A tyrosine on one of the target's helices stands out at this site, with an aspartate and an arginine close by on one flank and a proline and a leucine a helical turn farther along. The target is endoribonuclease L-PSP from Colletotrichum, or possibly one domain of it.

Target sequence: MKLLGIFSLLSAASSLALEPNYTSPAGVEIYNPSTLFTPTGPWSLMSKAGNTVYIAGMRGIYPSNDTLAPVGIDRIRQAYANMIQLAELAGTDRFSAVRLVVYTTDMYRYRPLCNQAQTEFWGNDPNRHPPRTIIEVQRLNDDDIVEVEGTFLAP

Starting 77-residue minibinder: MKVEFTEIEKEIIRLLKEKDGLEVFVDDDGNVYLVQLELPEEKKEKYKTKFTPDEFLDYLYRKLRRYERDGKFFRRN

A model of the two together, with the target as the first chain:
């Protein structure tokens, strides 16, 4: 009988869940999936508390080779993609975003590109767009152009 | 059109296009628009930024300071 093999498939599916690197006494989980990014300072890529996932500000760095995408739309797309990929590793997705914060060094140059990228990731229905704050800052690390952080609801 | 730009302002407008991919136009009512040229054509109109003339001059001089900081513009006098 082959019914025993079905149980193995269910176990394999659950083994894909990301395990926390650390869990605080209060139950805050810290995740640093080293195969994607290595933090460049005293911070973590994401945390989870209860059903809420908090993702650090993502830059437009290609995870495959740790290089920045070209300045402009490609870098902005990559910043959003990196945040969304971390959310998916935590068991959530872009449509479970409860809040985005976007930091840019040049509002009028880059905000239109952020709007374009968000339309590409969330589609054209405004009811599918998460709440967003976008601000212009004097400088981002390494004189970068954008960072995107998000808060997500996870099961 | 009532908006006239100084020679320095025209140079900054040129740098906006050359370095940043931003094009400036002024409509018949004197409103200034900034368009991101990297967008697909159908999105350029949707995501353009509108300024009053005073708002646009404030933006230009912020960009001048940014370009001077980055070594992209050198002001004499």
């Amino acid at each position: 009988m082959k019914l025993l093999g079905i149980f193995s498939l269910l176990s394999a599916a659950s083994s894909l869940a990301l395990e926390p690197n650390y869990t605080s006494p209060a139950g805050v989980e810290i995740y640093n999936p080293s195969t994607l990014f290595t933090p460049t300072g005293p911070w973590s890529l994401m945390s989870k508390a209860g059903n809420t996932v908090y993702i650090a500000g993502m830059r437009g760095i290609y995870p495959s080779n740790d290089t920045l995408a070209p300045v402009g739309i490609d870098r902005i797309r990559q910043a959003y993609a990196n945040m969304i990929q971390l959310a998916e590793l935590a068991g959530t997705d872009r449509f479970s975003a409860v809040r985005l914060v976007v930091y840019t060094t040049d509002m009028y140059r880059y905000r239109p590109l952020c709007n374009q990228a968000q339309t590409e990731f969330w589609g054209n229905d405004p009811n599918r767009h998460p709440p967003r704050t976008i601000i212009e800052v004097q400088r981002l690390n390494d004189d970068d152009i954008v960072e995107v952080e998000g808060t997500f609801l996870a099961p | 059109m009532k908006v006239e730009f100084t020679e320095i302002e025209k140079e900054i407008i040129r740098l906006l296009k050359e370095k940043d991919g931003l094009e400036v136009f002024v409509d018949d009512d004197g409103n200034v628009y900034l368009v991101q040229l990297e967008l697909p054509e159908e999105k350029k109109e949707k995501y353009k930024t509108k300024f009053t003339p005073d708002e646009f001059l404030d933006y230009l001089y912020r960009k001048l300071r940014r370009y001077e900081r980055d070594g992209k513009f050198f002001r004499r006098n």

All structures and outcomes here were computed, and no experiment supports the predicted binding. Each step changed the running best, always on the binder's side.

## Step 1: Tyr47 and Arg69

The changes were Tyr47 to Trp and Arg69 to Glu. Tyr47 lay against the target's Pro112, Asn115 and Gln116 and hydrogen-bonded to Thr119, while Arg69 sat near the target's Arg139. Predicted affinity was higher, and both changes were kept. Trp47 retained only the Pro112 and Asn115 contacts, and Glu69 had no steady partner. Relief of charge repulsion or the broader ring may have helped.

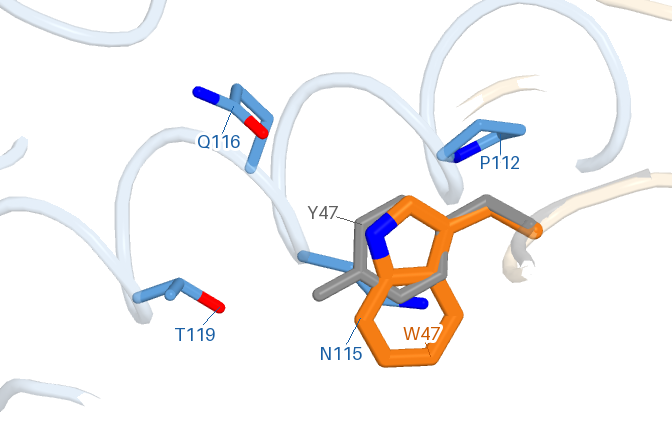
Tyr47 to Trp, with the old side chain gray, the new one orange, and target Pro112, Asn115, Gln116 and Thr119 blue. Throughout, dashed lines are the polar contacts of just the one model drawn; the text follows the consensus of the predictions, so the two can differ.

## Step 2: Leu22, Gln36 and Leu39

This step combined Leu22 to Ile, Gln36 to Val and Leu39 to Tyr. On the target, Leu22 touched Tyr108 and Arg109, Gln36 bonded to the Arg109 backbone beside Pro112 and Leu113, and Leu39 covered Pro112, Leu113 and Gln116. Predicted affinity was far lower, and the set was discarded. No reliable pose emerged. Valine cannot make that hydrogen bond, and tyrosine may have crowded the patch.

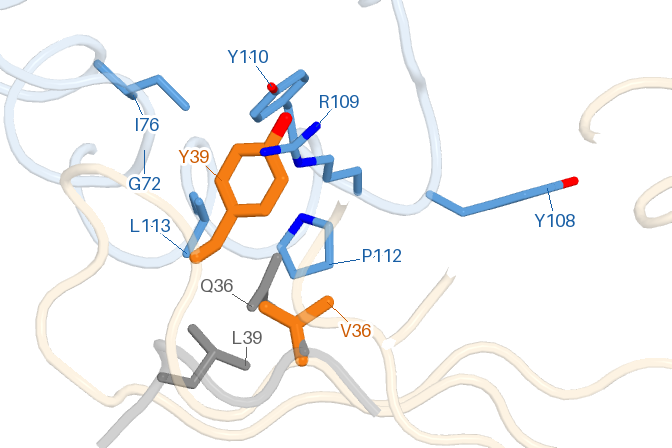
Leu39 to Tyr and Gln36 to Val, overlaid on the earlier pose near target Arg109, Pro112 and Leu113.

## Step 3: Lys43 and Pro53

Next came Lys43 to Asn and Pro53 to Ala, both in helices. Lys43 hydrogen-bonded to the target's Gln116, and Pro53 made no lasting contact. The pair gave higher predicted affinity and was carried forward. Asn43 preserved the bond and Ala53 stayed off the target, so the contacts do not explain the gain.

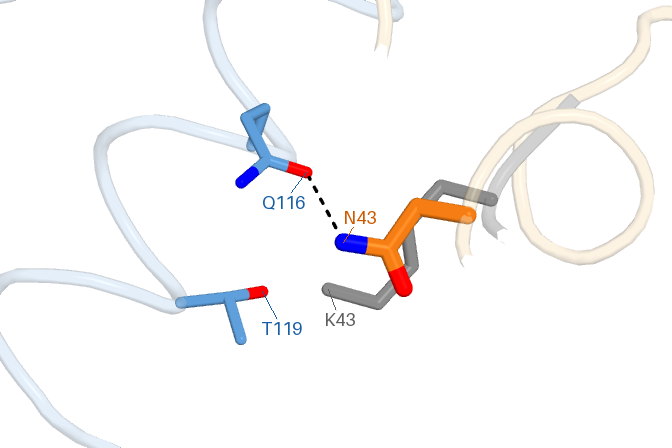
Lys43 to Asn beside target Gln116 and Thr119.

## Step 4: Lys19, Glu38 and Arg62

The changes were Lys19 to Leu, Glu38 to Lys and Arg62 to Phe. Glu38 nestled against the target's Gly72, Ile73 and Leu113, bonding to the Ile73 backbone. Lys19 grazed the target's Arg109, and Arg62 its Tyr108 and Glu136. Predicted affinity was much lower, so none was kept. The binder found no dependable placement, perhaps because lysine cannot accept a backbone hydrogen bond as glutamate can.

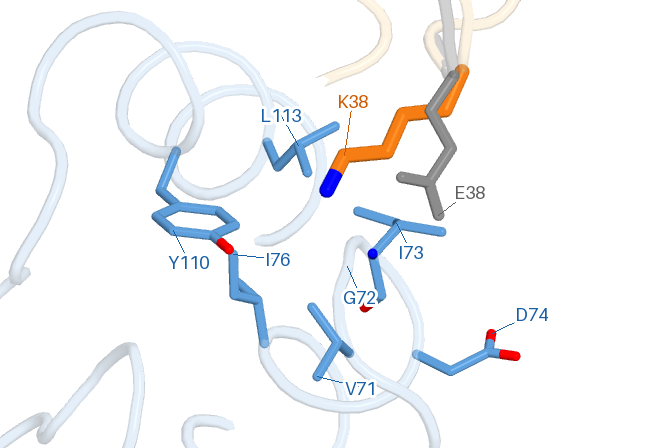
Glu38 to Lys, overlaid on the earlier pose near target Gly72, Ile73 and Leu113.

## Step 5: Thr49

Thr49 to Ile altered a strand residue resting on the target's Tyr108. The result was far lower predicted affinity, and Thr49 stayed. The pose became uncertain. The larger side chain may have fitted poorly among its neighbors in this design.

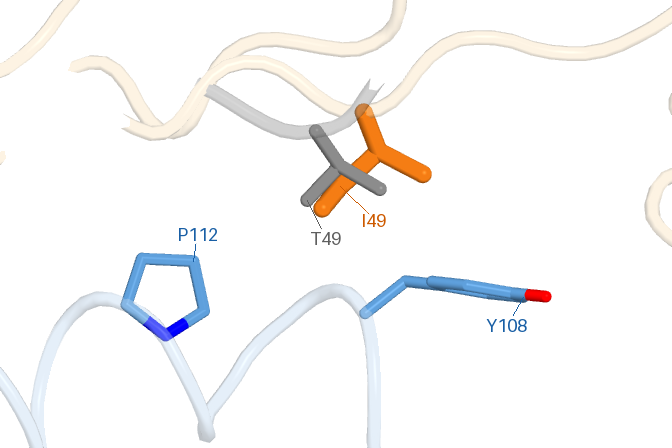
Thr49 to Ile near target Tyr108 and Pro112.

## Step 6: Phe51

Phe51 to Val shrank another residue on that strand that touched the target's Tyr108. Predicted affinity was higher, making this the running best. Val51 still met the ring. Binder Tyr59 now leaned on target Asp106, although binder Lys63 approached target Arg109 and binder Arg66 lost its bond to the target's Thr105 backbone. Less bulk probably let the surfaces settle together.

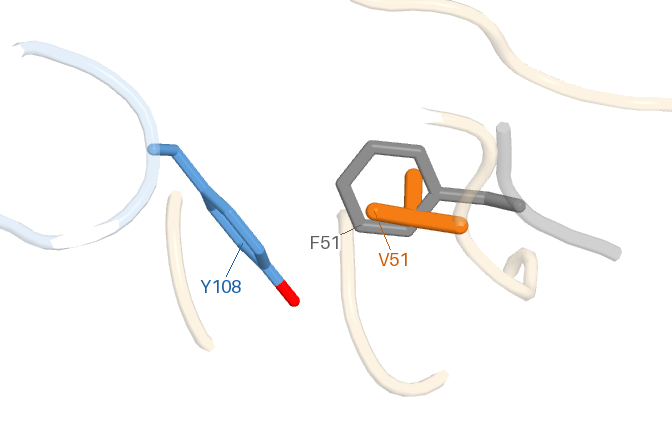
Phe51 to Val against target Tyr108.

## Step 7: Tyr59

Tyr59 to Val removed a helix-borne ring that touched the target's Asp106 and Tyr108 and hydrogen-bonded to Asp106. With predicted affinity much lower, the change was dropped. Val59 reached only Tyr108, and a new bond from binder Lys46 to target Asn124 did not compensate. Tyrosine's reach and hydroxyl both seem useful here.

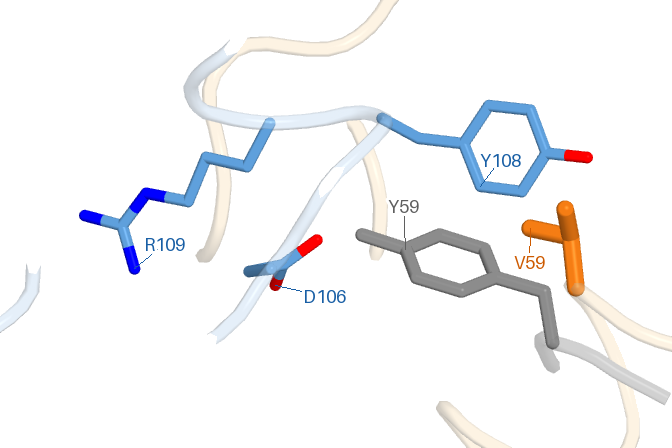
Tyr59 to Val near target Asp106, Tyr108 and Arg109.

## Step 8: Lys19, Leu57 and Arg66

This step made Lys19 to Glu, Leu57 to Lys and Arg66 to Glu. Lys19 brushed the target's Arg109, and the others had no regular partners. Predicted affinity came out higher, and all three were retained. Glu19 still only brushed Arg109, Lys57 stayed clear, and Glu66 sat near the target's like-charged Asp106. Binder Arg62 gained a bond to the target's Thr105 backbone. That bond, or more negative charge near Arg109, may have contributed.

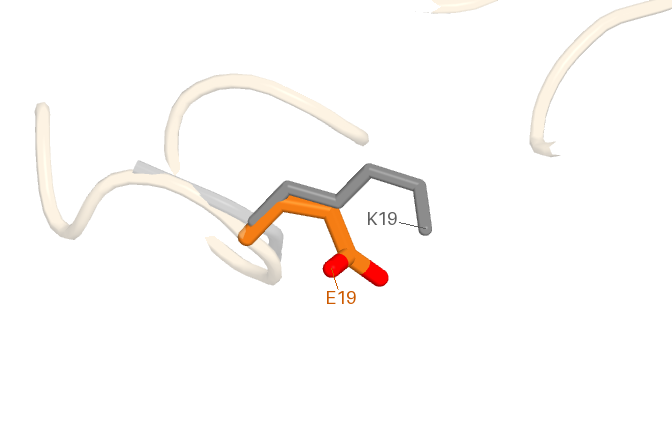
Lys19 to Glu, with no target residue close enough to draw.

## Step 9: Gln36 and Thr49

Gln36 to Asn accompanied Thr49 to Ile. Gln36 bonded to the target's Arg109 backbone and touched Pro112 and Leu113, while Thr49 met Tyr108. Predicted affinity was about the same, and the running best stood. Asn36 kept the bond but let go of Pro112, which Ile49 now reached. Binder Asp20 added a backbone bond to Arg109. The shorter amide apparently sufficed in this pairing.

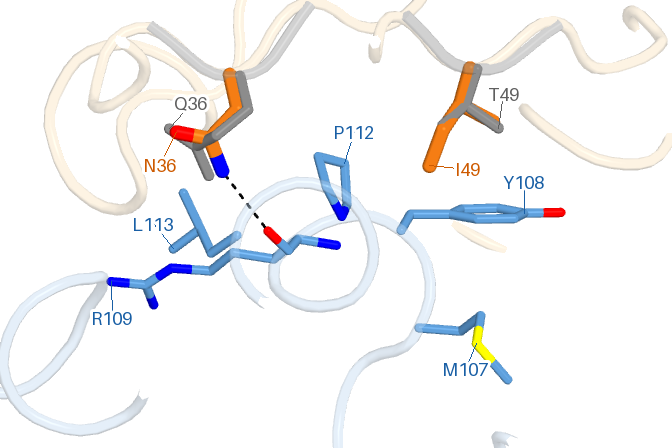
Gln36 to Asn and Thr49 to Ile near target Tyr108, Arg109, Pro112 and Leu113.

## Step 10: Lys44 and Trp47

The changes were Lys44 to Arg, away from steady contact, and Trp47 to Tyr, on the target's Pro112 and Asn115. Predicted affinity hardly moved, and neither was adopted. Arg44 stayed free, while Tyr47 kept the packing and regained the Thr119 bond. Either ring seems to serve, hinting that step 1 owed more to Glu69.

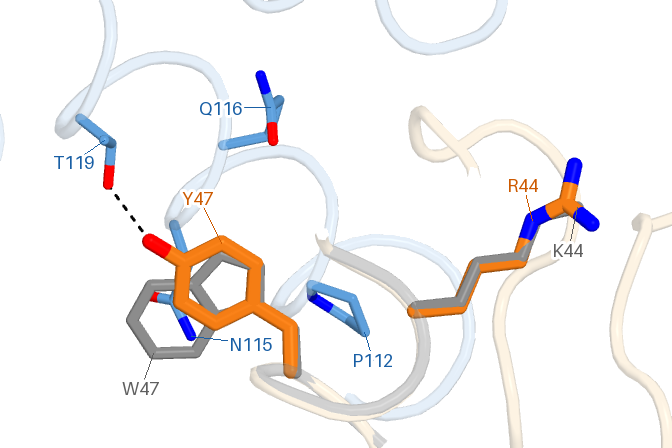
Trp47 to Tyr and Lys44 to Arg, with target Pro112, Asn115, Gln116 and Thr119.

## Step 11: Asp20

Asp20 to Ala removed an acid that formed a salt bridge with the target's Arg109 but also lay near its Asp106. Lower predicted affinity left Asp20 in place. Ala20 still touched Arg109, and binder Glu19 gained a backbone bond to it. The salt bridge was probably worth more than the repulsion cost.

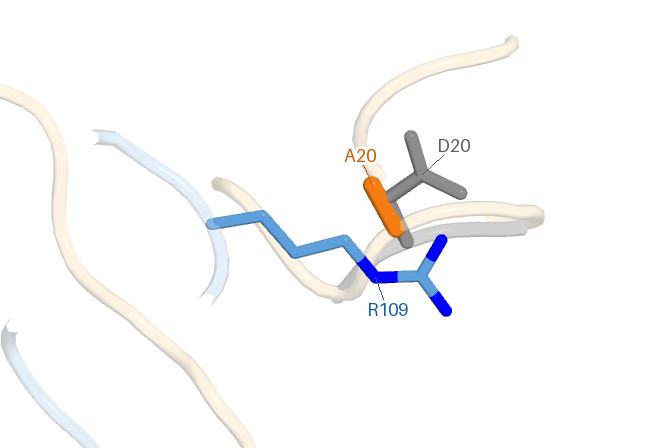
Asp20 to Ala beside target Arg109.

## Step 12: Lys46 and Lys63

Lys46 to Arg came with Lys63 to Asp. Lys46 skimmed the target's Asn124, and Lys63 formed a salt bridge with Asp106, close to Arg109. Predicted affinity was far lower, and both were rejected. Neither new residue held a contact, and the binder shifted, its Leu22 leaving target Tyr108 and Arg109 for Pro112. An acid facing Asp106 likely turned attraction into repulsion.

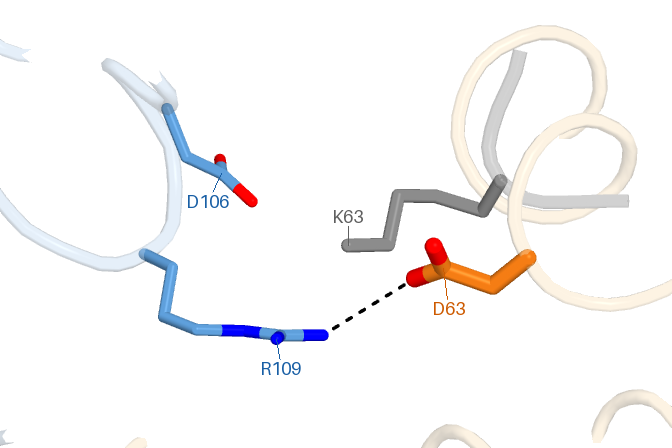
Lys63 to Asp near target Asp106 and Arg109.

## Step 13: Lys63

Lys63 to Val, made alone, neutralized the partner of the target's Asp106. Predicted affinity was much lower, so the lysine remained. Val63 rested on target Arg109, the binder slid similarly, and its Asp20 lost the salt bridge to Arg109. Simply losing the positive charge may be enough to unseat this edge.

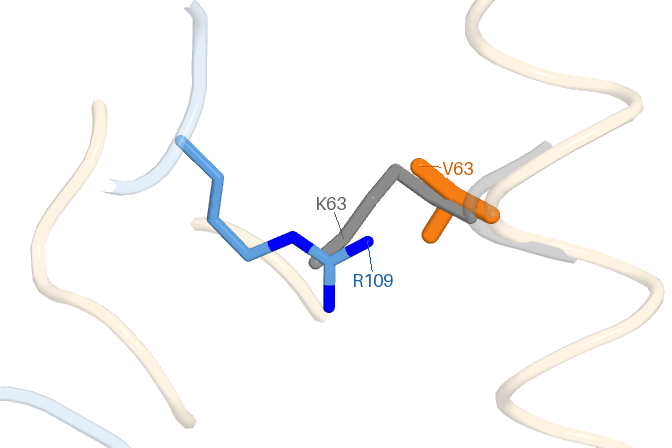
Lys63 to Val near target Arg109, with the old binder overlaid on the new pose.

## Step 14: Leu39 and Lys63

Leu39 to Trp and Lys63 to Tyr replaced the loop residue covering the target's Pro112, Leu113 and Gln116 and the lysine paired with Asp106. The pair had far lower predicted affinity and was set aside. No trustworthy pose was found. The missing salt bridge could account for this, leaving tryptophan's share unknown.

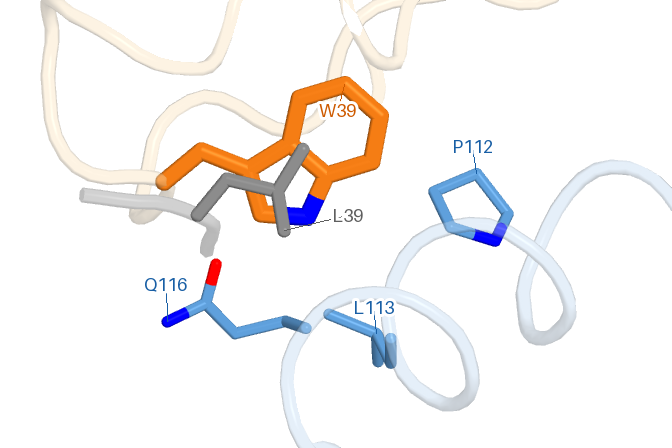
Leu39 to Trp, overlaid on the earlier pose near target Pro112, Leu113 and Gln116.

## Step 15: Thr49

Thr49 to Ile, at the target's Tyr108, was tried alone on the current running best. Predicted affinity was essentially unchanged, and threonine was retained. Ile49 touched both Tyr108 and Pro112. The contrast with step 5 suggests that context mattered: Val51 may have left room that Phe51 did not, though step 8's changes had also intervened.

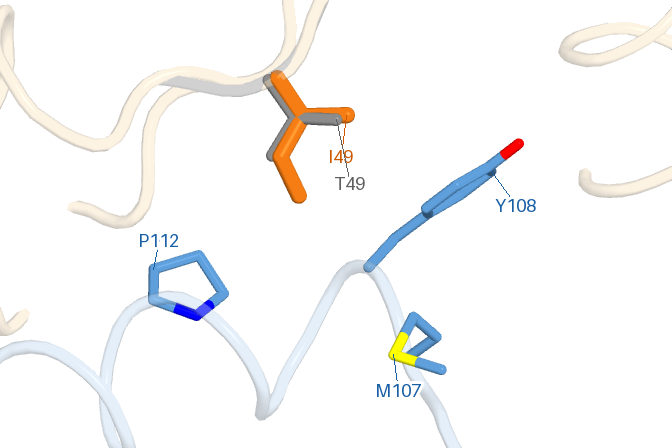
Thr49 to Ile near target Met107, Tyr108 and Pro112.

## Step 16: Glu38 and Asn43

The changes were Glu38 to Asp and Asn43 to Tyr. Glu38 touched the target's Gly72, Ile73 and Leu113 and bonded to the Ile73 backbone, while Asn43 bonded to Gln116. Predicted affinity was lower, and neither was kept. Asp38 only grazed Leu113. Tyr43 traded its predecessor's bond for one to target Asn124, lying against Gln116 and Thr119. Aspartate was probably too short, though tyrosine may share responsibility.

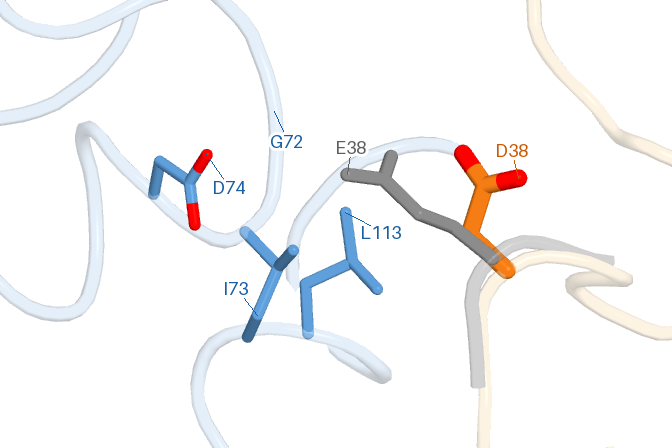
Glu38 to Asp near target Gly72, Ile73 and Leu113.

## What the target wants

The best design came from step 8, with a confidently modelled interface and far higher predicted affinity than the start. It carried Glu19, Asn43, Trp47, Val51, Ala53, Lys57, Glu66 and Glu69.

Final binder: MKVEFTEIEKEIIRLLKEEDGLEVFVDDDGNVYLVQLELPEENKEKWKTKVTADEFKDYLYRKLREYEEDGKFFRRN

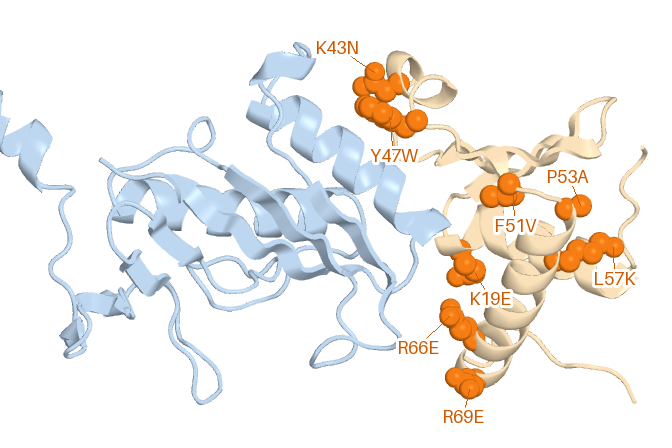
The final complex, with the target pale blue, the binder pale orange, and side chains that differ from the start as orange spheres.

The predictions favor complementary partners for the target's Asp106 and Arg109: lysine at binder position 63 and tyrosine at 59 for the aspartate, and an acid at 20 for the arginine. Around target Tyr108, they favor compact residues at binder positions 49 and 51.

Evidence elsewhere came from combined changes and is less certain. Along the target's Arg109 to Gln116 stretch, the predictions favor an amide at binder position 36, leucine at 39, a hydrogen-bonding residue at 43 and an aromatic ring at 47. Glutamate at 38 has the length to reach the target's Ile73 backbone.

They weigh most clearly against losing Lys63, Tyr59 or Asp20, and against bulk at both 49 and 51. More tentatively, they discourage large rings at 39 and shortening or reversing the acid at 38.